Designing an antibody against an EF-Tu-like domain

The surface this antibody covers is a patch of strands and loops, where hydrophobic side chains lie among several arginines and a glutamate. It belongs to a translation elongation factor EFTu-like domain-containing protein from Virgisporangium. Every structure and binding effect described here comes from a model's predictions, and none is an experimental finding.

The target sequence is: MRGDHAAIVVGVGLFKRRSQELFSIPEPAAPQSAGFRLVVSDVFVIAQRGTVVTGTVEAGVLAMGARVTIERAGRPPLTAEVAAIEMVRRTVRSAAAGDSIGLLFKGLARGEVTAGDVVRT

The starting heavy-chain and light-chain variable domains are: VH: QVQLQQSGPELVRPGVSVKISCKGSGHTFTDYSMHWVRQSHVKSLEWIGVIYPDDDDTNYNQRFKGKATMTVDKSSSTAYLELARLTSEDSAIYYCSRPVSGLTYDLDYWGQGTTLTVSS VL: DIMLTQSPLSLPVSLGDQASISCRSSQGLLSDDGNNDLEWYLQKPGQSPKLLIYKASNRDSGVPDRFSGSGSGTDFILKISRVEAEDLGVYYCFQNVQGPFTFGGGTKLEIK

Structure prediction before any mutation:
């Protein structure tokens, strides 16, 4: 049960995106060849950094610096770049299905995303 | 193991500049912010600012704008603090510090400190 | 700037005593994630500061459970249930809810 979203606080890791590495898909031998999908659980702002969205990865793999689409009920989708991927008190460079994570977006305002929105590639 | 190794003590004349280094090891340098903090006998601990090594973004305590310049060299995993137009009020111990993770500001890792003495 | 005022400035104790150190901020320290962004550091003589408590009440890794932090709003307390010799030094509170980040003036824990 996700009763305590405040306990998932994610740190900031920054690096320049390299697009060809961000879109490497595992070869089809893996049953999860579908793209990345995460339903937003919570949204908060980290001072001087940006907006963090949290959730559990439903499918696919995401690497630092990936460009994602955020699907929003009743509003046009956004595109945004992932500036950091965090687990509880740990910076990671990629995430996969089953991981509970936070994603940092530097240019995203808090009000542009709400719980229930979908982050995908 | 995460380590932050700072350059050695500096004794300088007023009016010159000094550049202090902080070399990180045991972690991916570009994944974490780097903070600079000074400790003087008079004012105790003061936060100077933060630099983000991946994109060189900075945020300075206004009190140190024009005095302090933070830079990084990603290829050597080294952060730098340059202090300009030194006066005796700049005499202090200067620390670099890294937070626990990339999105936090809980400063868990500290360099050993660099003592700066500005003689009059 | 957020001002942090610590009291007392000096706290003489006997080993085994309980110690309490206060940090009062000029404004609330609640961040957008619902936590109070107030930390406690210990600096032993000749050493760099060491993180003890983050987000007001969480012990950092390896910090003994005799250390506890509490408080909300503008009033925060660090307690040491049974002071040991390695606990002696200067304690600082620190806020990172808004820039510039600021430290308290320090509280020296020392033997009577």
């Amino acid at each position: 049960m996700r009763g305590d979203h405040a306990a998932i606080v994610v740190g900031v890791g920054l690096f320049k995106r390299r697009s060809q590495e961000l879109f490497s898909i595992p070869e089809p031998a893996a049953p999860q060849s579908a793209g990345f999908r995460l339903v937003v659980s919570d949204v908060f702002v980290i001072a001087q950094r940006g907006t963090v969205v949290t959730g559990t990865v439903e499918a696919g793999v995401l690497a630092m610096g990936a460009r994602v689409t955020i699907e929003r009920a009743g509003r046009p989708p956004l595109t945004a770049e992932v500036a950091a991927i965090e687990m509880v008190r740990r910076t990671v460079r990629s995430a996969a299905a089953g991981d509970s994570i936070g994603l940092l977006f530097k240019g995203l305002a808090r009000g542009e995303v709400t719980a229930g929105d979908v982050v995908r590639t | 193991q995460v380590q932050l190794q700072q350059s050695g003590p500096e004794l300088v004349r007023p009016g010159v500049s000094v550049k202090i280094s902080c070399k990180g090891s045991g972690h991916t340098f570009t994944d974490y912010s780097m903070h600079w903090v000074r400790q003087s006998h008079v004012k105790s601990l003061e936060w100077i600012g933060v630099i983000y090594p991946d994109d060189d973004d900075t945020n300075y305590n206004q009190r140190f704008k024009g005095k302090a310049t933070m830079t990084v060299d990603k290829s050597s995993s080294t952060a730098y603090l340059e202090l300009a137009r030194l006066t005796s009020e700049d005499s202090a111990i200067y620390y670099c510090s890294r937070p626990v993770s990339g999105l936090t500001y809980d400063l868990d890792y500290w360099g050993q400190g660099t003592t700066l003495t500005v003689s009059s | 700037d957020i001002m942090l005022t610590q009291s007392p400035l000096s706290l003489p104790v006997s080993l085994g005593d309980q110690a309490s150190i206060s940090c009062r901020s000029s404004q609330g320290l609640l961040s957008d994630d619902g936590n109070n962004d107030l930390e406690w550091y210990l600096q032993k003589p000749g050493q760099s500061p060491k993180l003890l408590i983050y987000k007001a009440s969480n012990r950092d890794s390896g910090v003994p459970d005799r250390f506890s932090g509490s408080g909300s709003g503008t009033d925060f307390i660090l307690k040491i249930s049974r002071v040991e010799a390695e606990d002696l030094g200067v304690y600082y509170c620190f806020q990172n809810v808004q820039g510039p980040f600021t430290f308290g003036g320090g509280t020296k824990l020392e033997i009577k």

Numbering runs sequentially along each chain, without an antibody numbering scheme. Each trial mutates the best design so far, the incumbent, and is compared with it.

What does heavy-chain Y105W do? This CDR-H3 tyrosine rests against target I46 and hydrogen-bonds to the backbone of A47. Computed binding goes down sharply, and the model cannot place the antibody with confidence. Tryptophan is bulkier and lacks the hydroxyl, so it probably cannot reproduce tyrosine's fit.

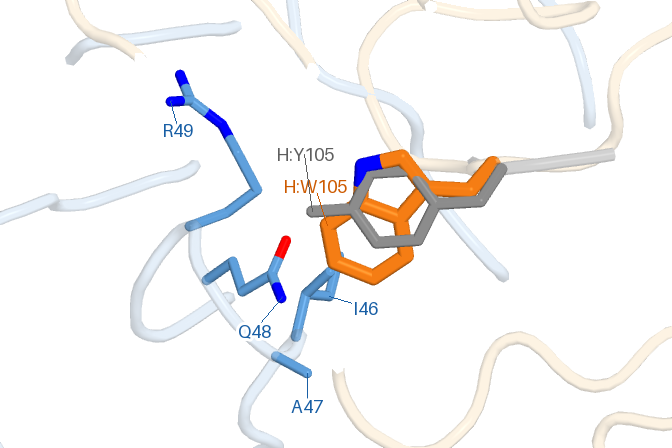
Heavy-chain Y105W is overlaid on the incumbent's pose near target I46 and A47, with the old side chain gray, the new one orange and target residues blue. Each close-up shows one of several predicted models, with close polar atoms joined by dashes; the text follows the consensus of the predictions, so the two can differ.

How does heavy-chain T104R fare? The threonine, also in CDR-H3, has no consistent contact with the target. The variant is predicted to bind more weakly, and its placement is uncertain. No lost contact explains this, though another positive charge may be unwelcome near an arginine-rich surface.

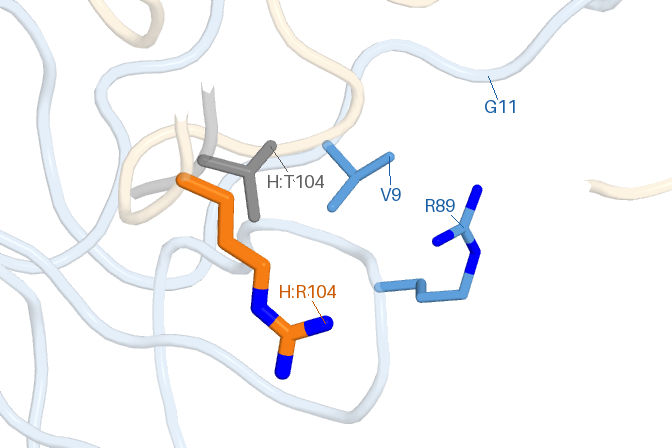
Heavy-chain T104R is shown with target V9, G11 and R89.

What follows from heavy-chain G102M? The glycine's backbone hydrogen-bonds to target E86 and T91. Computed binding stays about the same, and the starting design remains the incumbent. In a shifted pose, methionine lies against target A84 and T91 and keeps the T91 bond, but the E86 bond goes, as does heavy-chain D31's contact with T91. The additions and losses may cancel.

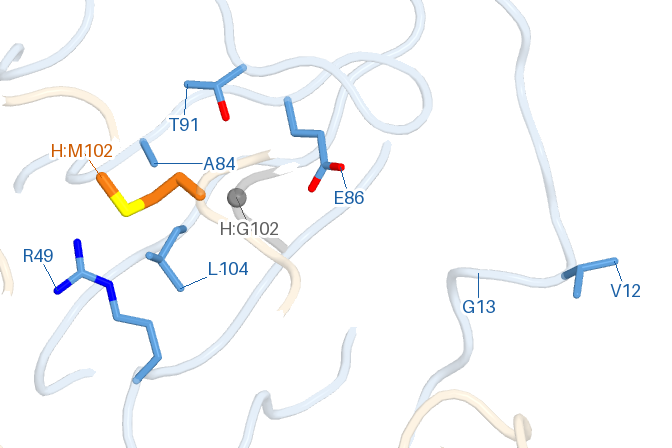
Heavy-chain G102M is shown with target A84, E86 and T91.

What about heavy-chain T30I + V100I? T30 in CDR-H1 has no lasting target contact, while V100 in CDR-H3 leans on target R89. The result is a predicted gain, and the pair enters the incumbent. I30 grazes target R93 and I100 stays against R89. The pose shifts, bringing heavy-chain L103 onto target A84 and light-chain F101 onto Q48. This extra packing may explain the gain, though neither mutation can be credited alone.

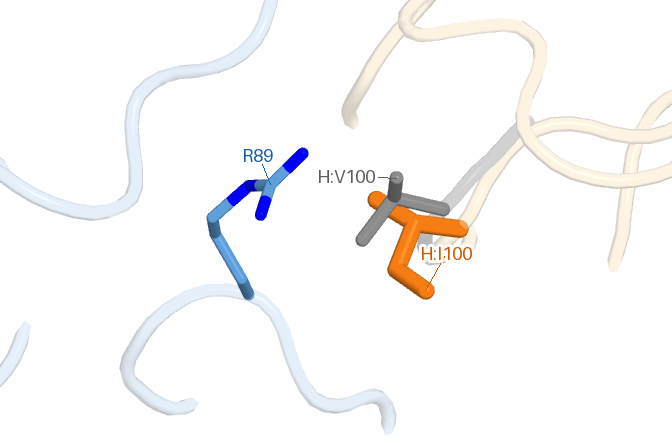
Heavy-chain V100I is shown with target R89.

How does the antibody respond to heavy-chain D106E + light-chain D32N + V97L? Heavy-chain D106 forms a salt bridge with target R89. Light-chain D32, in CDR-L1, contacts target F44, hydrogen-bonds to the V45 backbone and pairs with R110, while light-chain V97 only brushes A47. A large predicted loss follows, with no dependable pose. Lengthening one acid and neutralizing the other could disturb both salt bridges, but the three effects cannot be separated.

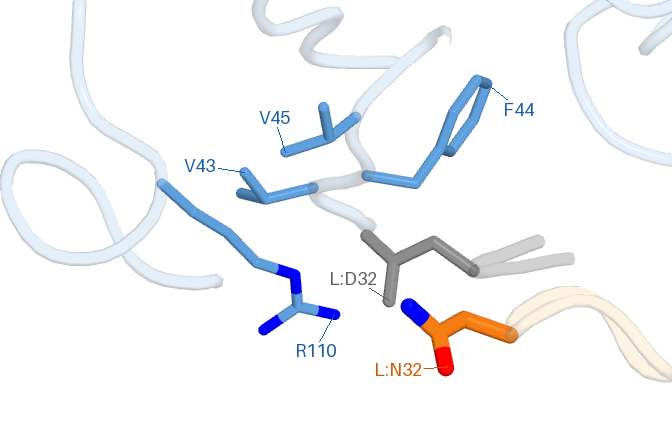
Light-chain D32N is overlaid on the incumbent's pose near target F44, V45 and R110.

What happens with heavy-chain Y32R + Y105V? Y32 in CDR-H1 sits against target T91, and Y105 holds target I46 and A47. This variant is predicted to bind far more weakly and finds no clear position. Valine has neither tyrosine's reach nor its hydroxyl, and the arginine may be repelled by the target's own.

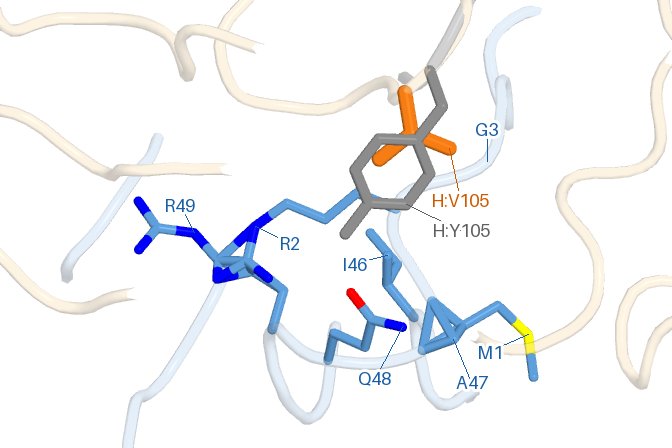
Heavy-chain Y105V is overlaid on the incumbent's pose near target I46, A47 and Q48.

Where does heavy-chain Y105L + light-chain S31G + G99L lead? Besides the tyrosine at target I46 and A47, this changes a serine with no regular contact and a CDR-L3 glycine that skims target Q48. Computed binding falls steeply, and the pose is unresolved. Tryptophan, valine and leucine all lack the hydroxyl, which suggests that hydrophobicity alone is insufficient at heavy-chain 105, although only tryptophan is tested by itself.

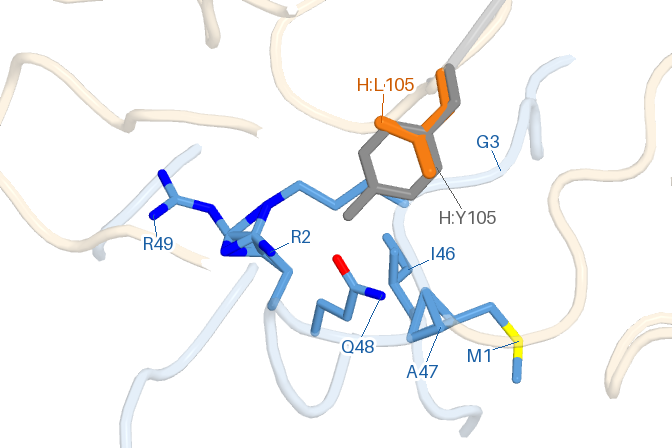
Heavy-chain Y105L is overlaid on the incumbent's pose near target I46, A47 and Q48.

What is the effect of heavy-chain S101T + light-chain D32I + Y54W? Heavy-chain S101 hydrogen-bonds to target E86 and lies against R89 and R90. Light-chain D32 engages target F44, V45 and R110, and light-chain Y54, a framework residue, flanks R89. The predicted loss is large, with no reliable placement. Isoleucine cannot form the R110 salt bridge, and the other two mutations may crowd R89.

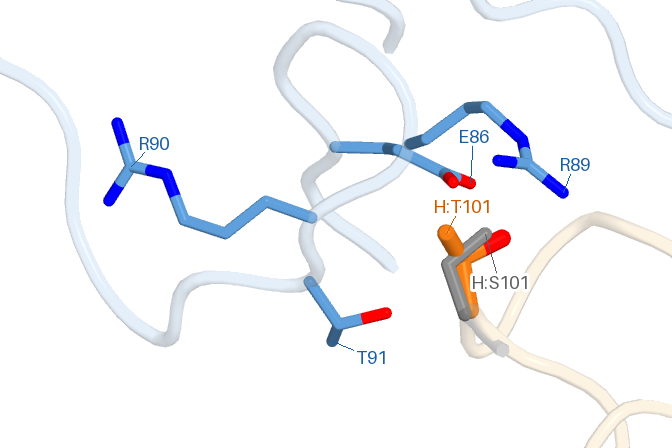
Heavy-chain S101T is overlaid on the incumbent's pose near target E86, R89 and R90.

What does heavy-chain G102S bring? In the incumbent, this glycine makes a backbone hydrogen bond to target T91. The variant is predicted to bind more tightly and becomes the incumbent. As the pose shifts, serine makes backbone hydrogen bonds with target R49, E86 and T91, adds a side-chain bond to R49 and nestles against T91, while heavy-chain D31 loses its T91 contact. A small hydroxyl probably suits this polar spot because it offers a bond that neither glycine nor methionine can.

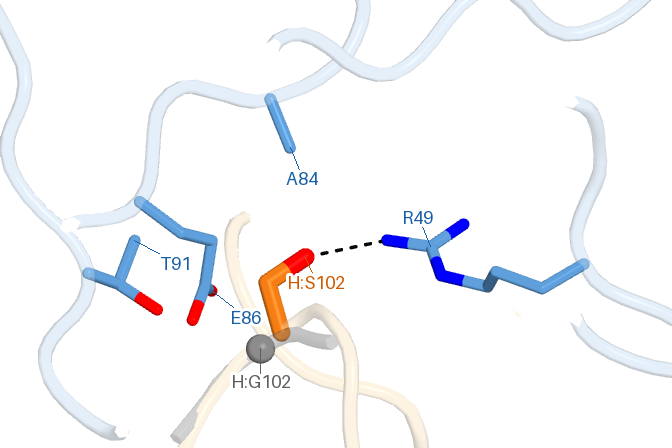
Heavy-chain G102S is shown with target R49, E86 and T91.

How does heavy-chain V50N + light-chain Y54D turn out? The CDR-H2 valine is only lightly in touch with target Q48, and the tyrosine lies against R89. Computed binding drops a long way, leaving no trustworthy pose. An acid might seem a natural partner for R89, but it cannot supply a ring's flat surface. The asparagine could also be responsible.

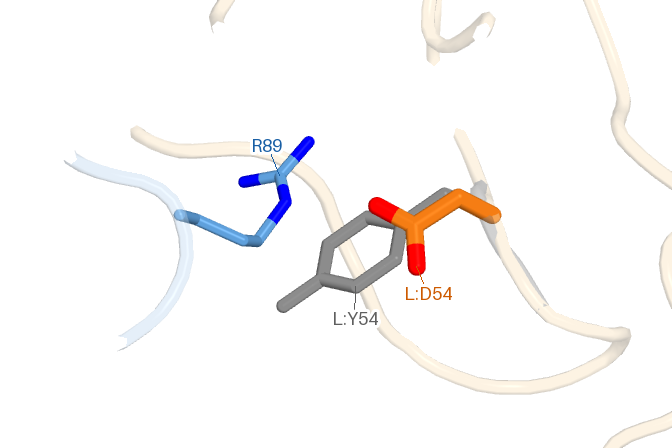
Light-chain Y54D is overlaid on the incumbent's pose near target R89.

What comes of heavy-chain Y52F + light-chain D33N + G99P? Heavy-chain Y52 in CDR-H2 hydrogen-bonds to the backbone of target Q48 and rests on R49. Light-chain D33 contacts target F44, and light-chain G99 skims Q48. Computed binding goes up, so all three are carried forward. F52 lies against Q48 and R49, N33 stays on F44, and P99 grazes A47. Heavy-chain N59 gains a hydrogen bond to Q48 as light-chain F101 leaves it. The tyrosine's hydroxyl and the aspartate's charge appear dispensable, but the source of the gain is not isolated.

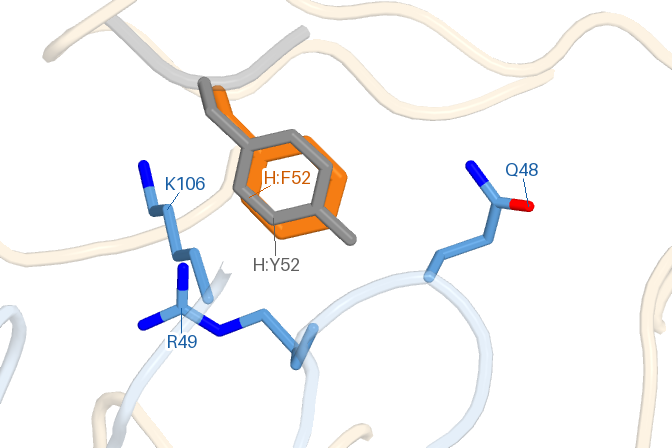
Heavy-chain Y52F is shown with target Q48, R49 and K106.

What about heavy-chain D55M + S102N + L103D? D55 pairs with target K106, and S102 bonds to R49 and T91. L103 fits against target I46, V52, E86 and L104, with a backbone hydrogen bond to E86. The variant is predicted to bind much more weakly and has no settled pose. It gives up a salt bridge and enlarges the serine, and it probably pays heavily for placing an acid among hydrophobic residues beside E86.

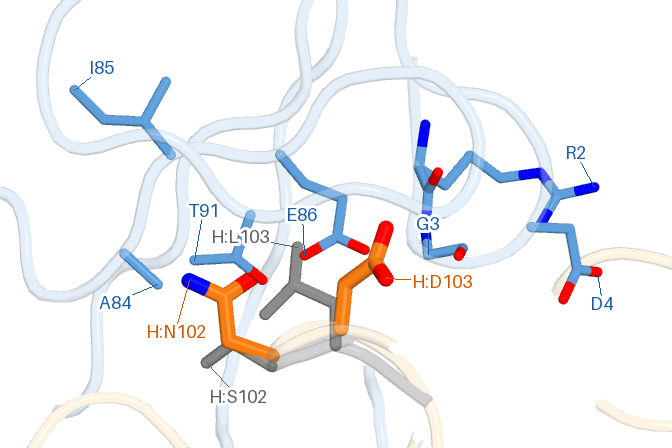
Heavy-chain L103D + S102N is overlaid on the incumbent's pose near target A84, E86 and T91.

How does heavy-chain L103N + light-chain D32E compare? The leucine occupies that largely hydrophobic patch, and the aspartate engages target F44, V45 and R110. The answer is a large predicted loss, without a convincing placement. Asparagine may be too polar for the patch, and glutamate, despite keeping the charge, may be too long to serve both V45 and R110.

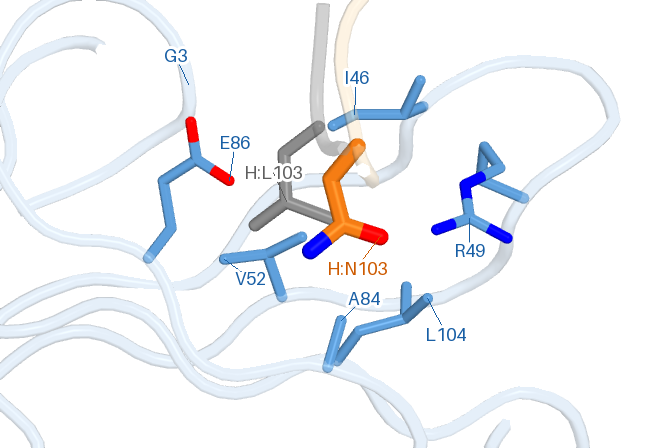
Heavy-chain L103N is overlaid on the incumbent's pose near target I46, V52 and L104.

What results from heavy-chain I100S + light-chain Y54F + K55I? In the incumbent, I100 just reaches target R89, Y54 lies against it, and K55 has no stable contact. Computed binding goes down markedly. In a shifted pose, S100 still grazes R89, but neither F54 nor I55 holds the target. Heavy-chain S102 loses its side-chain bond to target R49, and heavy-chain L103 its backbone bond to E86. New links from heavy-chain D54, T58 and S102 to target R49, Q48 and T91, respectively, apparently fail to compensate.

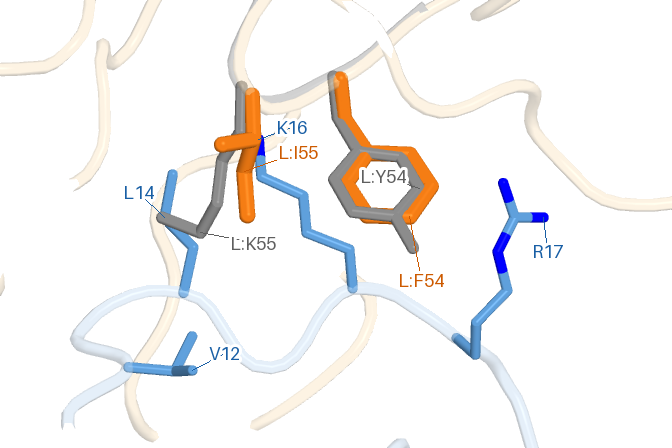
Light-chain Y54F + K55I is shown with target V12, L14, K16 and R17, the incumbent overlaid on the variant's pose.

What does heavy-chain L103I + light-chain N33K do? The leucine contacts target I46, V52, E86 and L104, and the asparagine touches F44. There is a predicted gain, and both mutations join the incumbent. I103 keeps V52, E86 and L104 but gives up I46 and the backbone bond to E86. K33 stays on F44, and heavy-chain I100 settles against R89. Unlike aspartate or asparagine, isoleucine preserves the hydrophobic character at 103, though the contacts do not clearly explain the improvement.

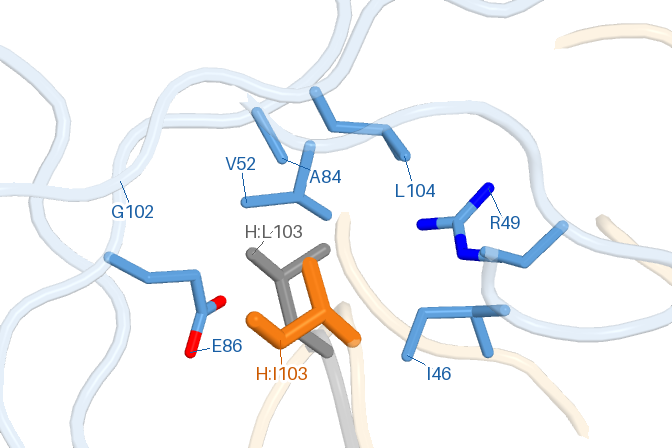
Heavy-chain L103I is shown with target V52, E86 and L104.

What happens with heavy-chain S102G + D106N + light-chain Y54K? The serine bonds to target R49, E86 and T91, while the aspartate and tyrosine both hold R89. Computed binding plunges, and no pose is well supported. Reverting the serine undoes an earlier predicted gain, and R89 probably suffers from losing its acidic partner while acquiring a positive neighbor.

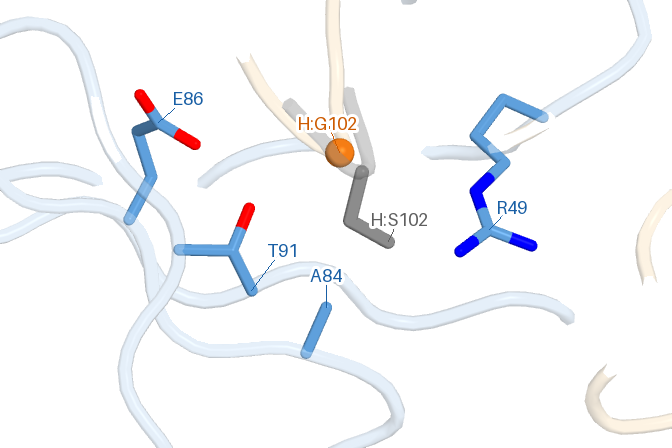
Heavy-chain S102G is shown with target R49, E86 and T91.

The best design overall carries heavy-chain T30I + Y52F + V100I + G102S + L103I and light-chain D33K + G99P. It is predicted to bind far more tightly than the starting design, and its interface is modelled with confidence.

Its sequences are: VH: QVQLQQSGPELVRPGVSVKISCKGSGHTFIDYSMHWVRQSHVKSLEWIGVIFPDDDDTNYNQRFKGKATMTVDKSSSTAYLELARLTSEDSAIYYCSRPISSITYDLDYWGQGTTLTVSS VL: DIMLTQSPLSLPVSLGDQASISCRSSQGLLSDKGNNDLEWYLQKPGQSPKLLIYKASNRDSGVPDRFSGSGSGTDFILKISRVEAEDLGVYYCFQNVQPPFTFGGGTKLEIK

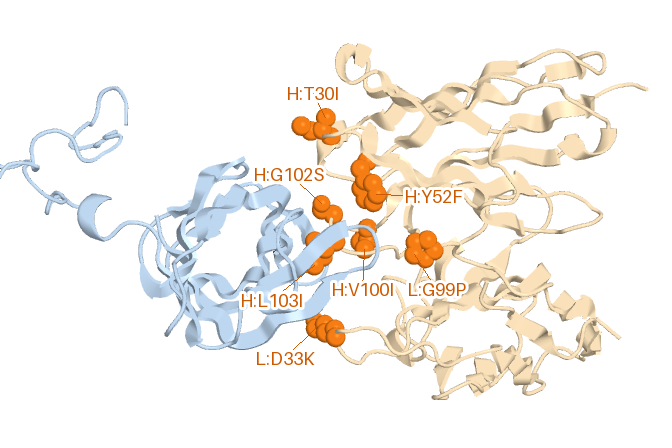
The final complex shows the target in pale blue, the antibody in pale orange and the side chains that differ from the start as orange spheres.

The predictions favor an interface centered on the heavy-chain CDR-H3. Serine at 102 bonds to target R49, E86 and T91, a hydrophobic residue at 103 covers V52 and L104, and tyrosine at 105 serves I46 and A47. These preferences have single-mutation support at 102 and 105, whereas the rest are inferred from contacts and combined mutations.

Around that center, the predictions favor acids facing the target's positive charges: heavy-chain D31 at R93, heavy-chain D54 and D55 at K106, heavy-chain D106 and light-chain D60 at R89, and light-chain D32 at R110. Heavy-chain I100 and S101 and light-chain Y54 further enclose R89, and an aromatic ring at heavy-chain 52 covers Q48 and R49. The changes to avoid are arginine at heavy-chain 104, polar residues at heavy-chain 103, and replacements of heavy-chain Y105 or D106 or light-chain D32 or Y54, where even conservative substitutions appear only in variants with large predicted losses.